# An antibody Fv against a DUF421 domain-containing protein

The target was a DUF421 domain-containing protein from Paenibacillaceae: MSETIVKLSQNNALMVEQLRQKGLSDEQIVNDAIARTLPVDDSMFEFDYNELSNFVEQELSTLQSALRDGYQIKYNTIRGIRCWILIVFEQDPVLVFDAGKEAVYATLNKTQQQQLQQVLSHGWQLSVLNEETGEIVIKPIG

The starting design was this Fv: VH: QVQLQQSGAELMKPGASVKISCKATGYTYPTNAMEWVKQRPGHGLEWIGEISFSFGLPNYNEKFKGKATFTADTSSNTAYMQLSSLTSEDSAVYYCARPLIRHPYDYYYWGQGTSVTVSS VL: DIKMTQSPSSMYASLGERVTITCKASQDIDDYLSWFQQKPGKSPKTLIYRASTLLDGVPSRFSGSGSGQDYSLTISSLEYEDMGIYYCLQDNRTPFTFGSGTKLEIK

Predicted structure:
Amino acid sequence: MSETIVKLSQNNALMVEQLRQKGLSDEQIVNDAIARTLPVDDSMFEFDYNELSNFVEQELSTLQSALRDGYQIKYNTIRGIRCWILIVFEQDPVLVFDAGKEAVYATLNKTQQQQLQQVLSHGWQLSVLNEETGEIVIKPIG
Amino acid sequence: QVQLQQSGAELMKPGASVKISCKATGYTYPTNAMEWVKQRPGHGLEWIGEISFSFGLPNYNEKFKGKATFTADTSSNTAYMQLSSLTSEDSAVYYCARPLIRHPYDYYYWGQGTSVTVSS
Amino acid sequence: DIKMTQSPSSMYASLGERVTITCKASQDIDDYLSWFQQKPGKSPKTLIYRASTLLDGVPSRFSGSGSGQDYSLTISSLEYEDMGIYYCLQDNRTPFTFGSGTKLEIK
Repeated sequence: MSETIVKLSQNNALMVEQLRQKGLSDEQIVNDAIARTLPVDDSMFEFDYNELSNFVEQELSTLQSALRDGYQIKYNTIRGIRCWILIVFEQDPVLVFDAGKEAVYATLNKTQQQQLQQVLSHGWQLSVLNEETGEIVIKPIG
Repeated sequence: QVQLQQSGAELMKPGASVKISCKATGYTYPTNAMEWVKQRPGHGLEWIGEISFSFGLPNYNEKFKGKATFTADTSSNTAYMQLSSLTSEDSAVYYCARPLIRHPYDYYYWGQGTSVTVSS
Repeated sequence: DIKMTQSPSSMYASLGERVTITCKASQDIDDYLSWFQQKPGKSPKTLIYRASTLLDGVPSRFSGSGSGQDYSLTISSLEYEDMGIYYCLQDNRTPFTFGSGTKLEIK
């Protein structure tokens, strides 16, 4: 049970990371989600944090474990991977939407690559294109 | 606020090449992409393709491969589109547009347009 | 390529009239549908994205509806400033494709 990293939906993961970027502590995120007093999102993402509060009503221990020990995202999309990288690393990656050629390109240092690899959902693979520059690509497996 | 400033109108001869610029200014969290769109009277709007600023990776609509060539200069935050072997069918207004994120969707700011006229 | 079939191609309508413009996609585009307004001599301006989400500063008389393959833009009560050409765009898959446009004129 506690041996595995919990999974979050893509939207919940993005909301958590945006709240962290706004300066909320993990304790504040939990307490304000329970109380439904999370701030209105005035960023370009315009998240509805009531969705996170709805999640906490049923999955409080999951959120607490995710904040404490990390998480994996259940099902990534290309635009969701972009959004996570933008929020967490403040970098806008390059997206390819062509069917059968889907990809996300970014430039990440080794620490950032490890962080992304931990959260990246099953079915998506991170590959290093250039170890000196940190250029990487993320593609669907299969 | 993001603003997109395109280069001025061009009067060109058949067979020539033209290079249109689109400079992005202002700060928001736009995507790393710039889209290019053609508008010809009676033909509506056509997506030509897109290019990234960071990687210089173009993605062309197949219809425009060999006609359009995209480049980008990250240091000046400027994208370029070159049109080659101009014909009267290339006479149009060309727009750049930049997607902005509203996860999981995008919306677009548009440049003011660049008129290209190809005369005999 | 995803084909966007927009109708009507043009229309005349009276002040205060309810106007509806439609776009049909050749496949499901999962609400990756935007509506643009282009006034004469101007570049396109985004009115709606995500099929139904009104951009800030766009008058509330504009609304979008639909899902899957079938989408509509409605102007509840037409005003003079609404004259122009309206386009839909799908950005679900490349190549991104536009509807053919609807020219809206006031009688």

All structures and binding effects here are computed estimates, not measurements. Numbering runs sequentially along each chain. Binder residues are marked VH or VL, and unmarked residues belong to the target.

At the start, the third VH loop lay against the target's helices and its M44–E46 loop, with VH D106 forming salt bridges to R79 and R82. The second VH loop covered the strand residues V94 and Y105, while VL met R79 and the loop from F97 to E102.

1. Engineered into the starting design, VH H103→G/P104→L tightened predicted binding. The histidine had hydrogen-bonded to N11 and rested on L14 and C83, while the proline only grazed R79. Leucine took over the nonpolar contacts, and glycine made a backbone hydrogen bond with F45, although VH R102 lost its bond to the M44 backbone. A more flexible loop may have helped seat the leucine. This design became the parent.

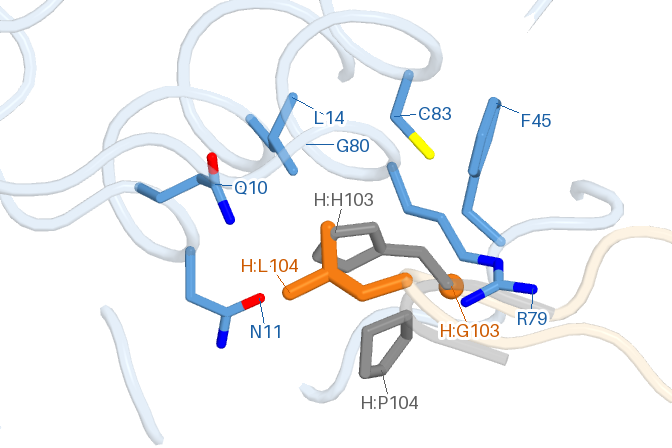
VH H103→G/P104→L near target N11, L14, F45 and C83, with old side chains gray, new ones orange and target residues blue. Here and below, any dashes link polar atoms that lie close in one sampled model; some don't hold up in repeat predictions, and the text doesn't count them.

2. For predicted binding, VH I101→V/VL D91→G was very harmful. The isoleucine had lain against M44, F45 and R82, and the aspartate had held R79 through a salt bridge and a backbone hydrogen bond. The variant could not be placed reliably, so the lost bulk and lost charge were both possible causes.

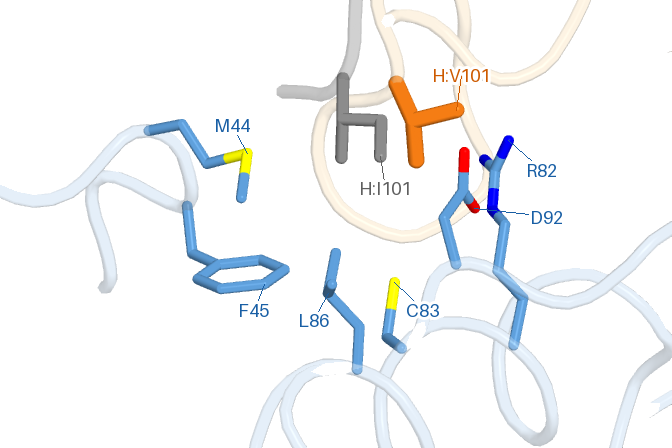
VH I101→V, laid onto the parent's pose, near target M44, F45 and R82.

3. Predicted affinity improved with VH L57→M/VL R93→Y. The leucine had only brushed V94, whereas the longer methionine reached Y105. Tyrosine exchanged the arginine's salt bridge with E102 for packing against A99. VH D106 also lost its salt bridge to R79, suggesting that better packing could outweigh some charge pairing. Both substitutions were kept.

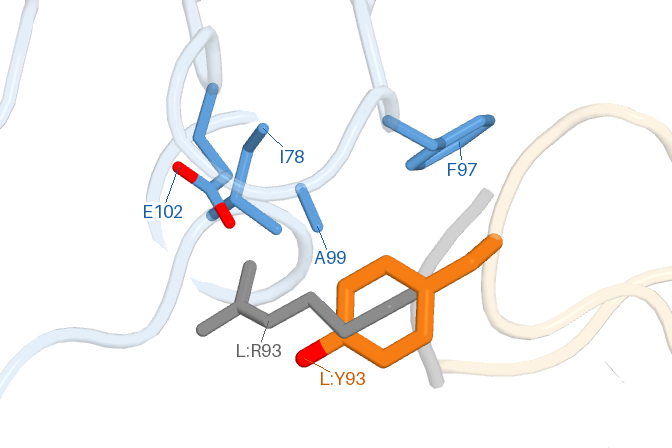
VL R93→Y near target F97, A99 and E102.

4. The VH D106→W/VL N92→S variant was predicted to bind far less favorably than the parent and had no dependable pose. The aspartate had paired with R82, and the asparagine had hydrogen-bonded to R79. Tryptophan brought bulk without charge and serine had less reach, so either could have disturbed the fit against these arginines.

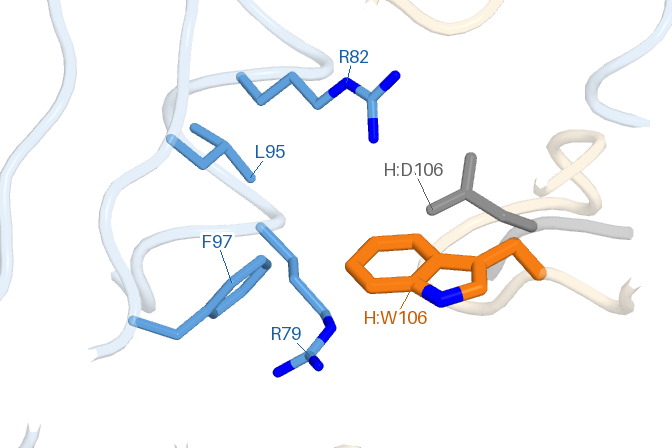
VH D106→W near target R79, R82, L95 and F97.

5. Introduced into the parent, VH R102→P/VL Y32→F greatly loosened predicted binding. Proline still touched E46 but lacked the arginine's salt bridge to it and contact with M44, and neighboring VH I101 also left M44. Phenylalanine lay against R79 just as tyrosine had. The lost contacts pointed toward the proline, which removes a charge and constrains the backbone.

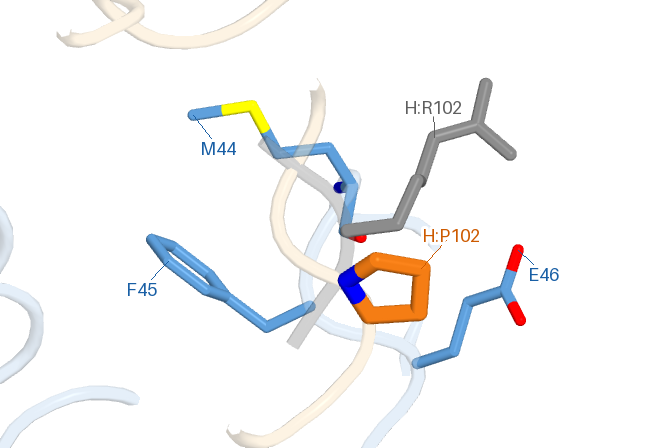
VH R102→P near target M44, F45 and E46.

6. VH L104→R/VL Y32→E was strongly detrimental to modelled binding. The leucine had packed against R79 and C83, and the tyrosine against R79. No reliable pose emerged to explain the result. The new arginine may have been repelled by R79, and glutamate, though opposite in charge to R79, offered no ring for it to lie against.

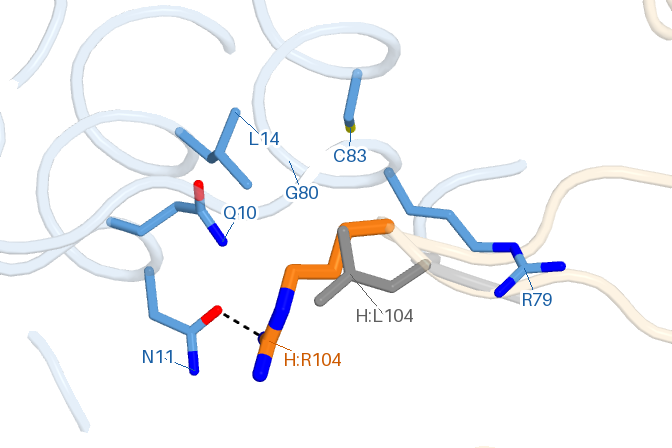
VH L104→R near target L14, R79 and C83.

7. Predicted affinity was severely compromised by VH P30→V/D106→W. The proline had sat at the margin, near E90 and D92, while the aspartate formed the salt bridge to R82. Again the pose was uncertain. Sharing this tryptophan with design 4 made loss of the aspartate a likely cause, although it was never tested alone.

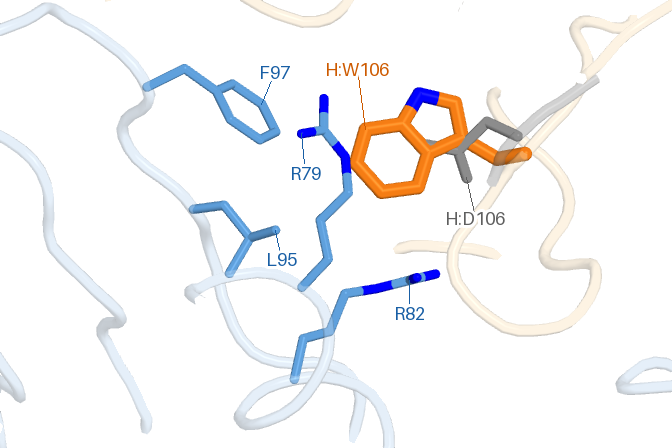
VH D106→W beside target R79 and R82.

8. In complex with the target, the VH L104→P/VL Y93→R variant was computed to bind less favorably than the parent. Both substitutions restored starting residues. Proline touched L14 instead of R79 and C83, and arginine traded A99 for the E102 salt bridge. VH D106 regained R79 and VH N59 bonded to D98, but VH S52 lost V94 and VH F55 lost Y105 and A106. The added polar contacts apparently did not repay the lost packing.

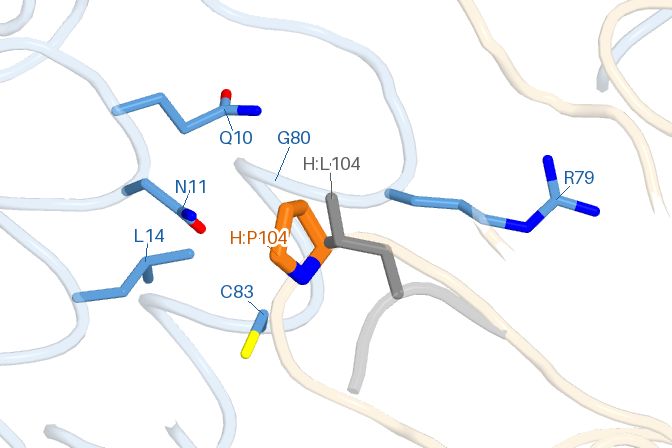
VH L104→P near target L14, R79 and C83.

9. Built into the parent, VL N92→D/F96→L strengthened predicted binding. Aspartate gave up the asparagine's hydrogen bonds to R79 and only skimmed R79 and F97. Leucine kept the phenylalanine's contact with F97, and VL T94 gained a backbone hydrogen bond to that residue. The smaller side chain may have let the loops approach, or the negative charge may have suited R79. Both were carried forward.

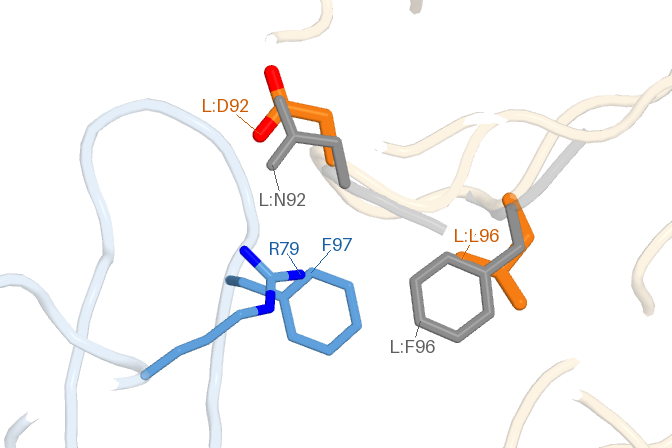
VL N92→D/F96→L near target R79 and F97.

10. For computed binding, VH I101→M/VL T94→K was harmful. Methionine kept R82 and reached F45 and L86, but left M44. Lysine retained the backbone bond to F97 yet lost the threonine's hydrogen bonds to D98, forming no salt bridge in return. VL L96 also slipped off F97. The shorter, branched residues probably fitted these sites better.

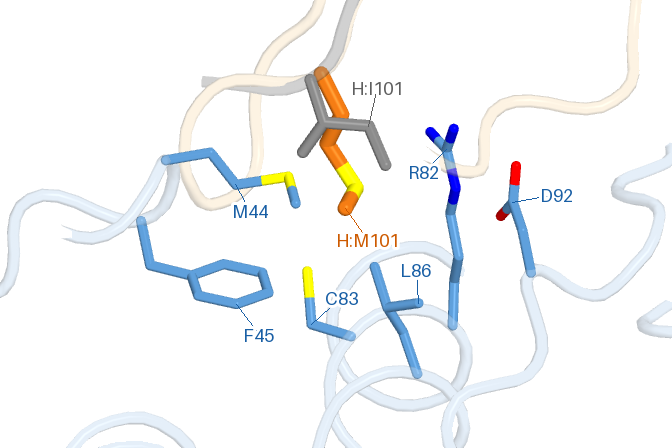
VH I101→M near target M44, F45, R82 and L86.

11. Predicted affinity fell sharply with VH Y29→V/N32→I. Valine scarcely reached M44, where the tyrosine had packed. Isoleucine still touched the target's D92 but lost the asparagine's hydrogen bonds to it, plausibly a poor exchange beside a carboxylate. VH L104 also lost C83.

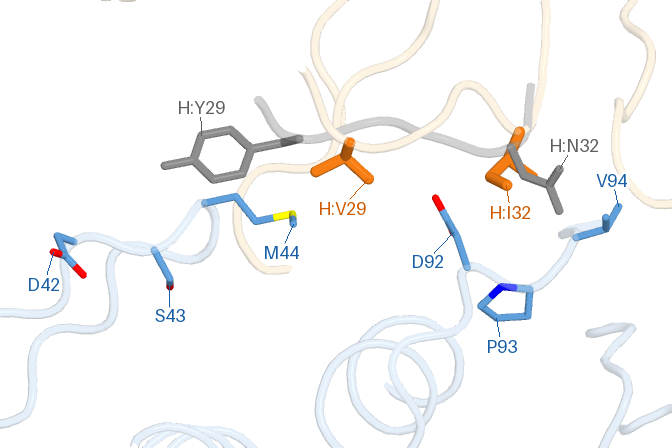
VH Y29→V/N32→I near target M44, D92 and V94.

12. The VH F55→I/VL D92→L variant was predicted to bind less well than the parent. Isoleucine kept V94 and Y105 but missed A106 and E135, which the broader ring had covered. Leucine removed a negative charge near R79 while gaining a backbone hydrogen bond to it, and VH L104 lost C83. Reduced coverage of the strands was one plausible cause.

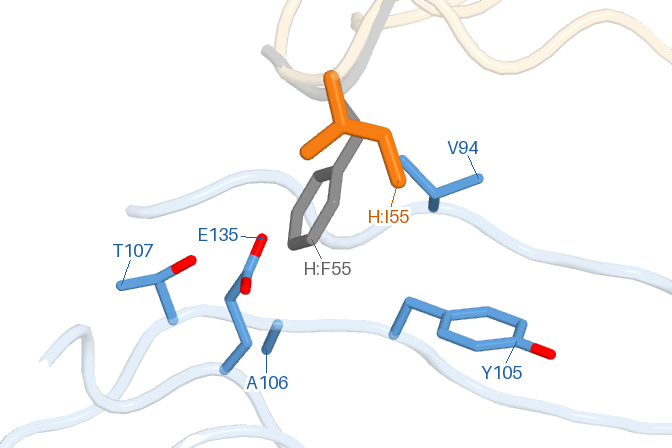
VH F55→I near target V94, Y105, A106 and E135.

13. Added to the parent, VL Y32→F/L55→E tightened predicted binding, and both were kept. Phenylalanine preserved the packing on R79, while VL position 55 made no lasting target contact before or after. VH I101 gained L86, but the direct contacts did not explain the improvement. The tolerated phenylalanine further implicated the proline in design 5.

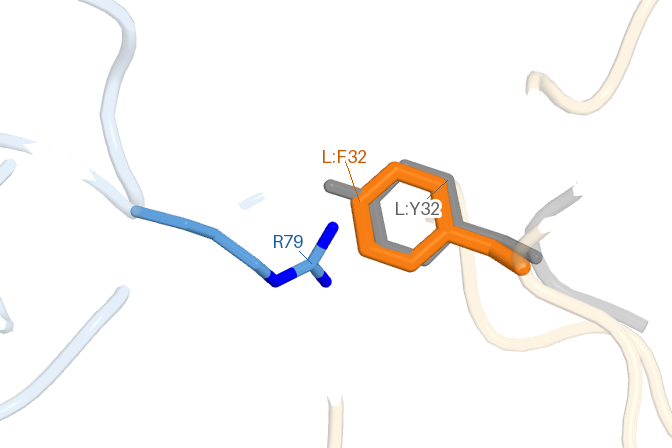
VL Y32→F beside target R79.

14. For predicted binding, VH P30→Y/VL D92→A was very damaging. Tyrosine, like the proline, barely met the target's D92, and it no longer approached E90. Alanine grazed F97 but not R79. VH I101 lost L86, while VH D106 regained its salt bridge to R79. These modest shifts did not account for so large a drop; lost loop rigidity or charge may have contributed.

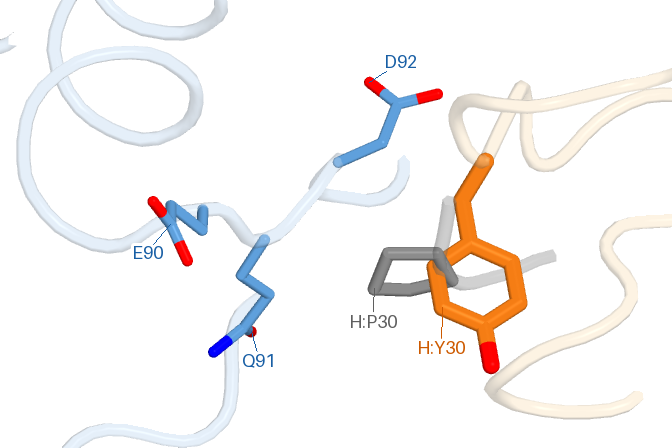
VH P30→Y near target E90, Q91 and D92.

The best was design 13, predicted to bind far better than the start, with a confidently modelled interface. It carried VH L57→M/H103→G/P104→L and VL Y32→F/L55→E/N92→D/R93→Y/F96→L.

Its sequences were: VH: QVQLQQSGAELMKPGASVKISCKATGYTYPTNAMEWVKQRPGHGLEWIGEISFSFGMPNYNEKFKGKATFTADTSSNTAYMQLSSLTSEDSAVYYCARPLIRGLYDYYYWGQGTSVTVSS VL: DIKMTQSPSSMYASLGERVTITCKASQDIDDFLSWFQQKPGKSPKTLIYRASTLEDGVPSRFSGSGSGQDYSLTISSLEYEDMGIYYCLQDDYTPLTFGSGTKLEIK

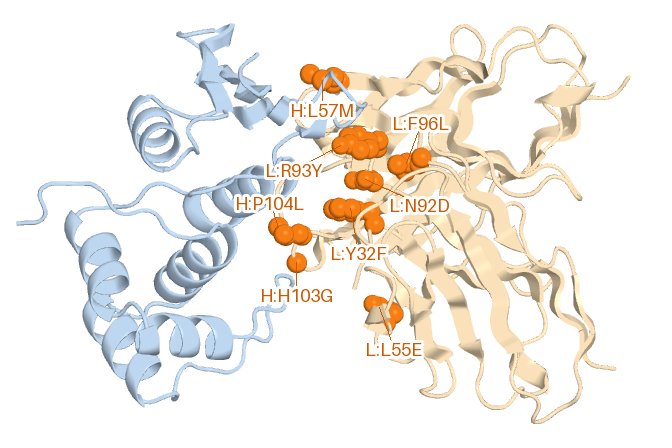
The whole final complex, with the target pale blue, the binder pale orange and side chains that differ from the start as orange spheres.

## What the target wants

Because substitutions came in pairs, individual preferences remain inferences. The predictions favored a third VH loop with isoleucine at 101 against M44, F45, R82 and L86, arginine at 102 beside E46, glycine at 103 for a close backbone approach, leucine at 104 on R79 and C83, and aspartate at 106 paired with R82. They also favored polar VH N32 at the target's D92, with aromatic VH F55 and flexible VH M57 over the strands.

In VL, they favored an aromatic ring at 32 and aspartates at 91 and 92 around R79, tyrosine at 93 on A99, threonine at 94 bonding to the F97–D98 backbone, and leucine at 96 against F97.

They argued against removing the acidic residues near R79 and R82, putting proline at VH 102 or a charge at VH 104, shrinking VH Y29 or F55, and replacing VH P30. Extra salt bridges were not predicted to help when packing was lost with them.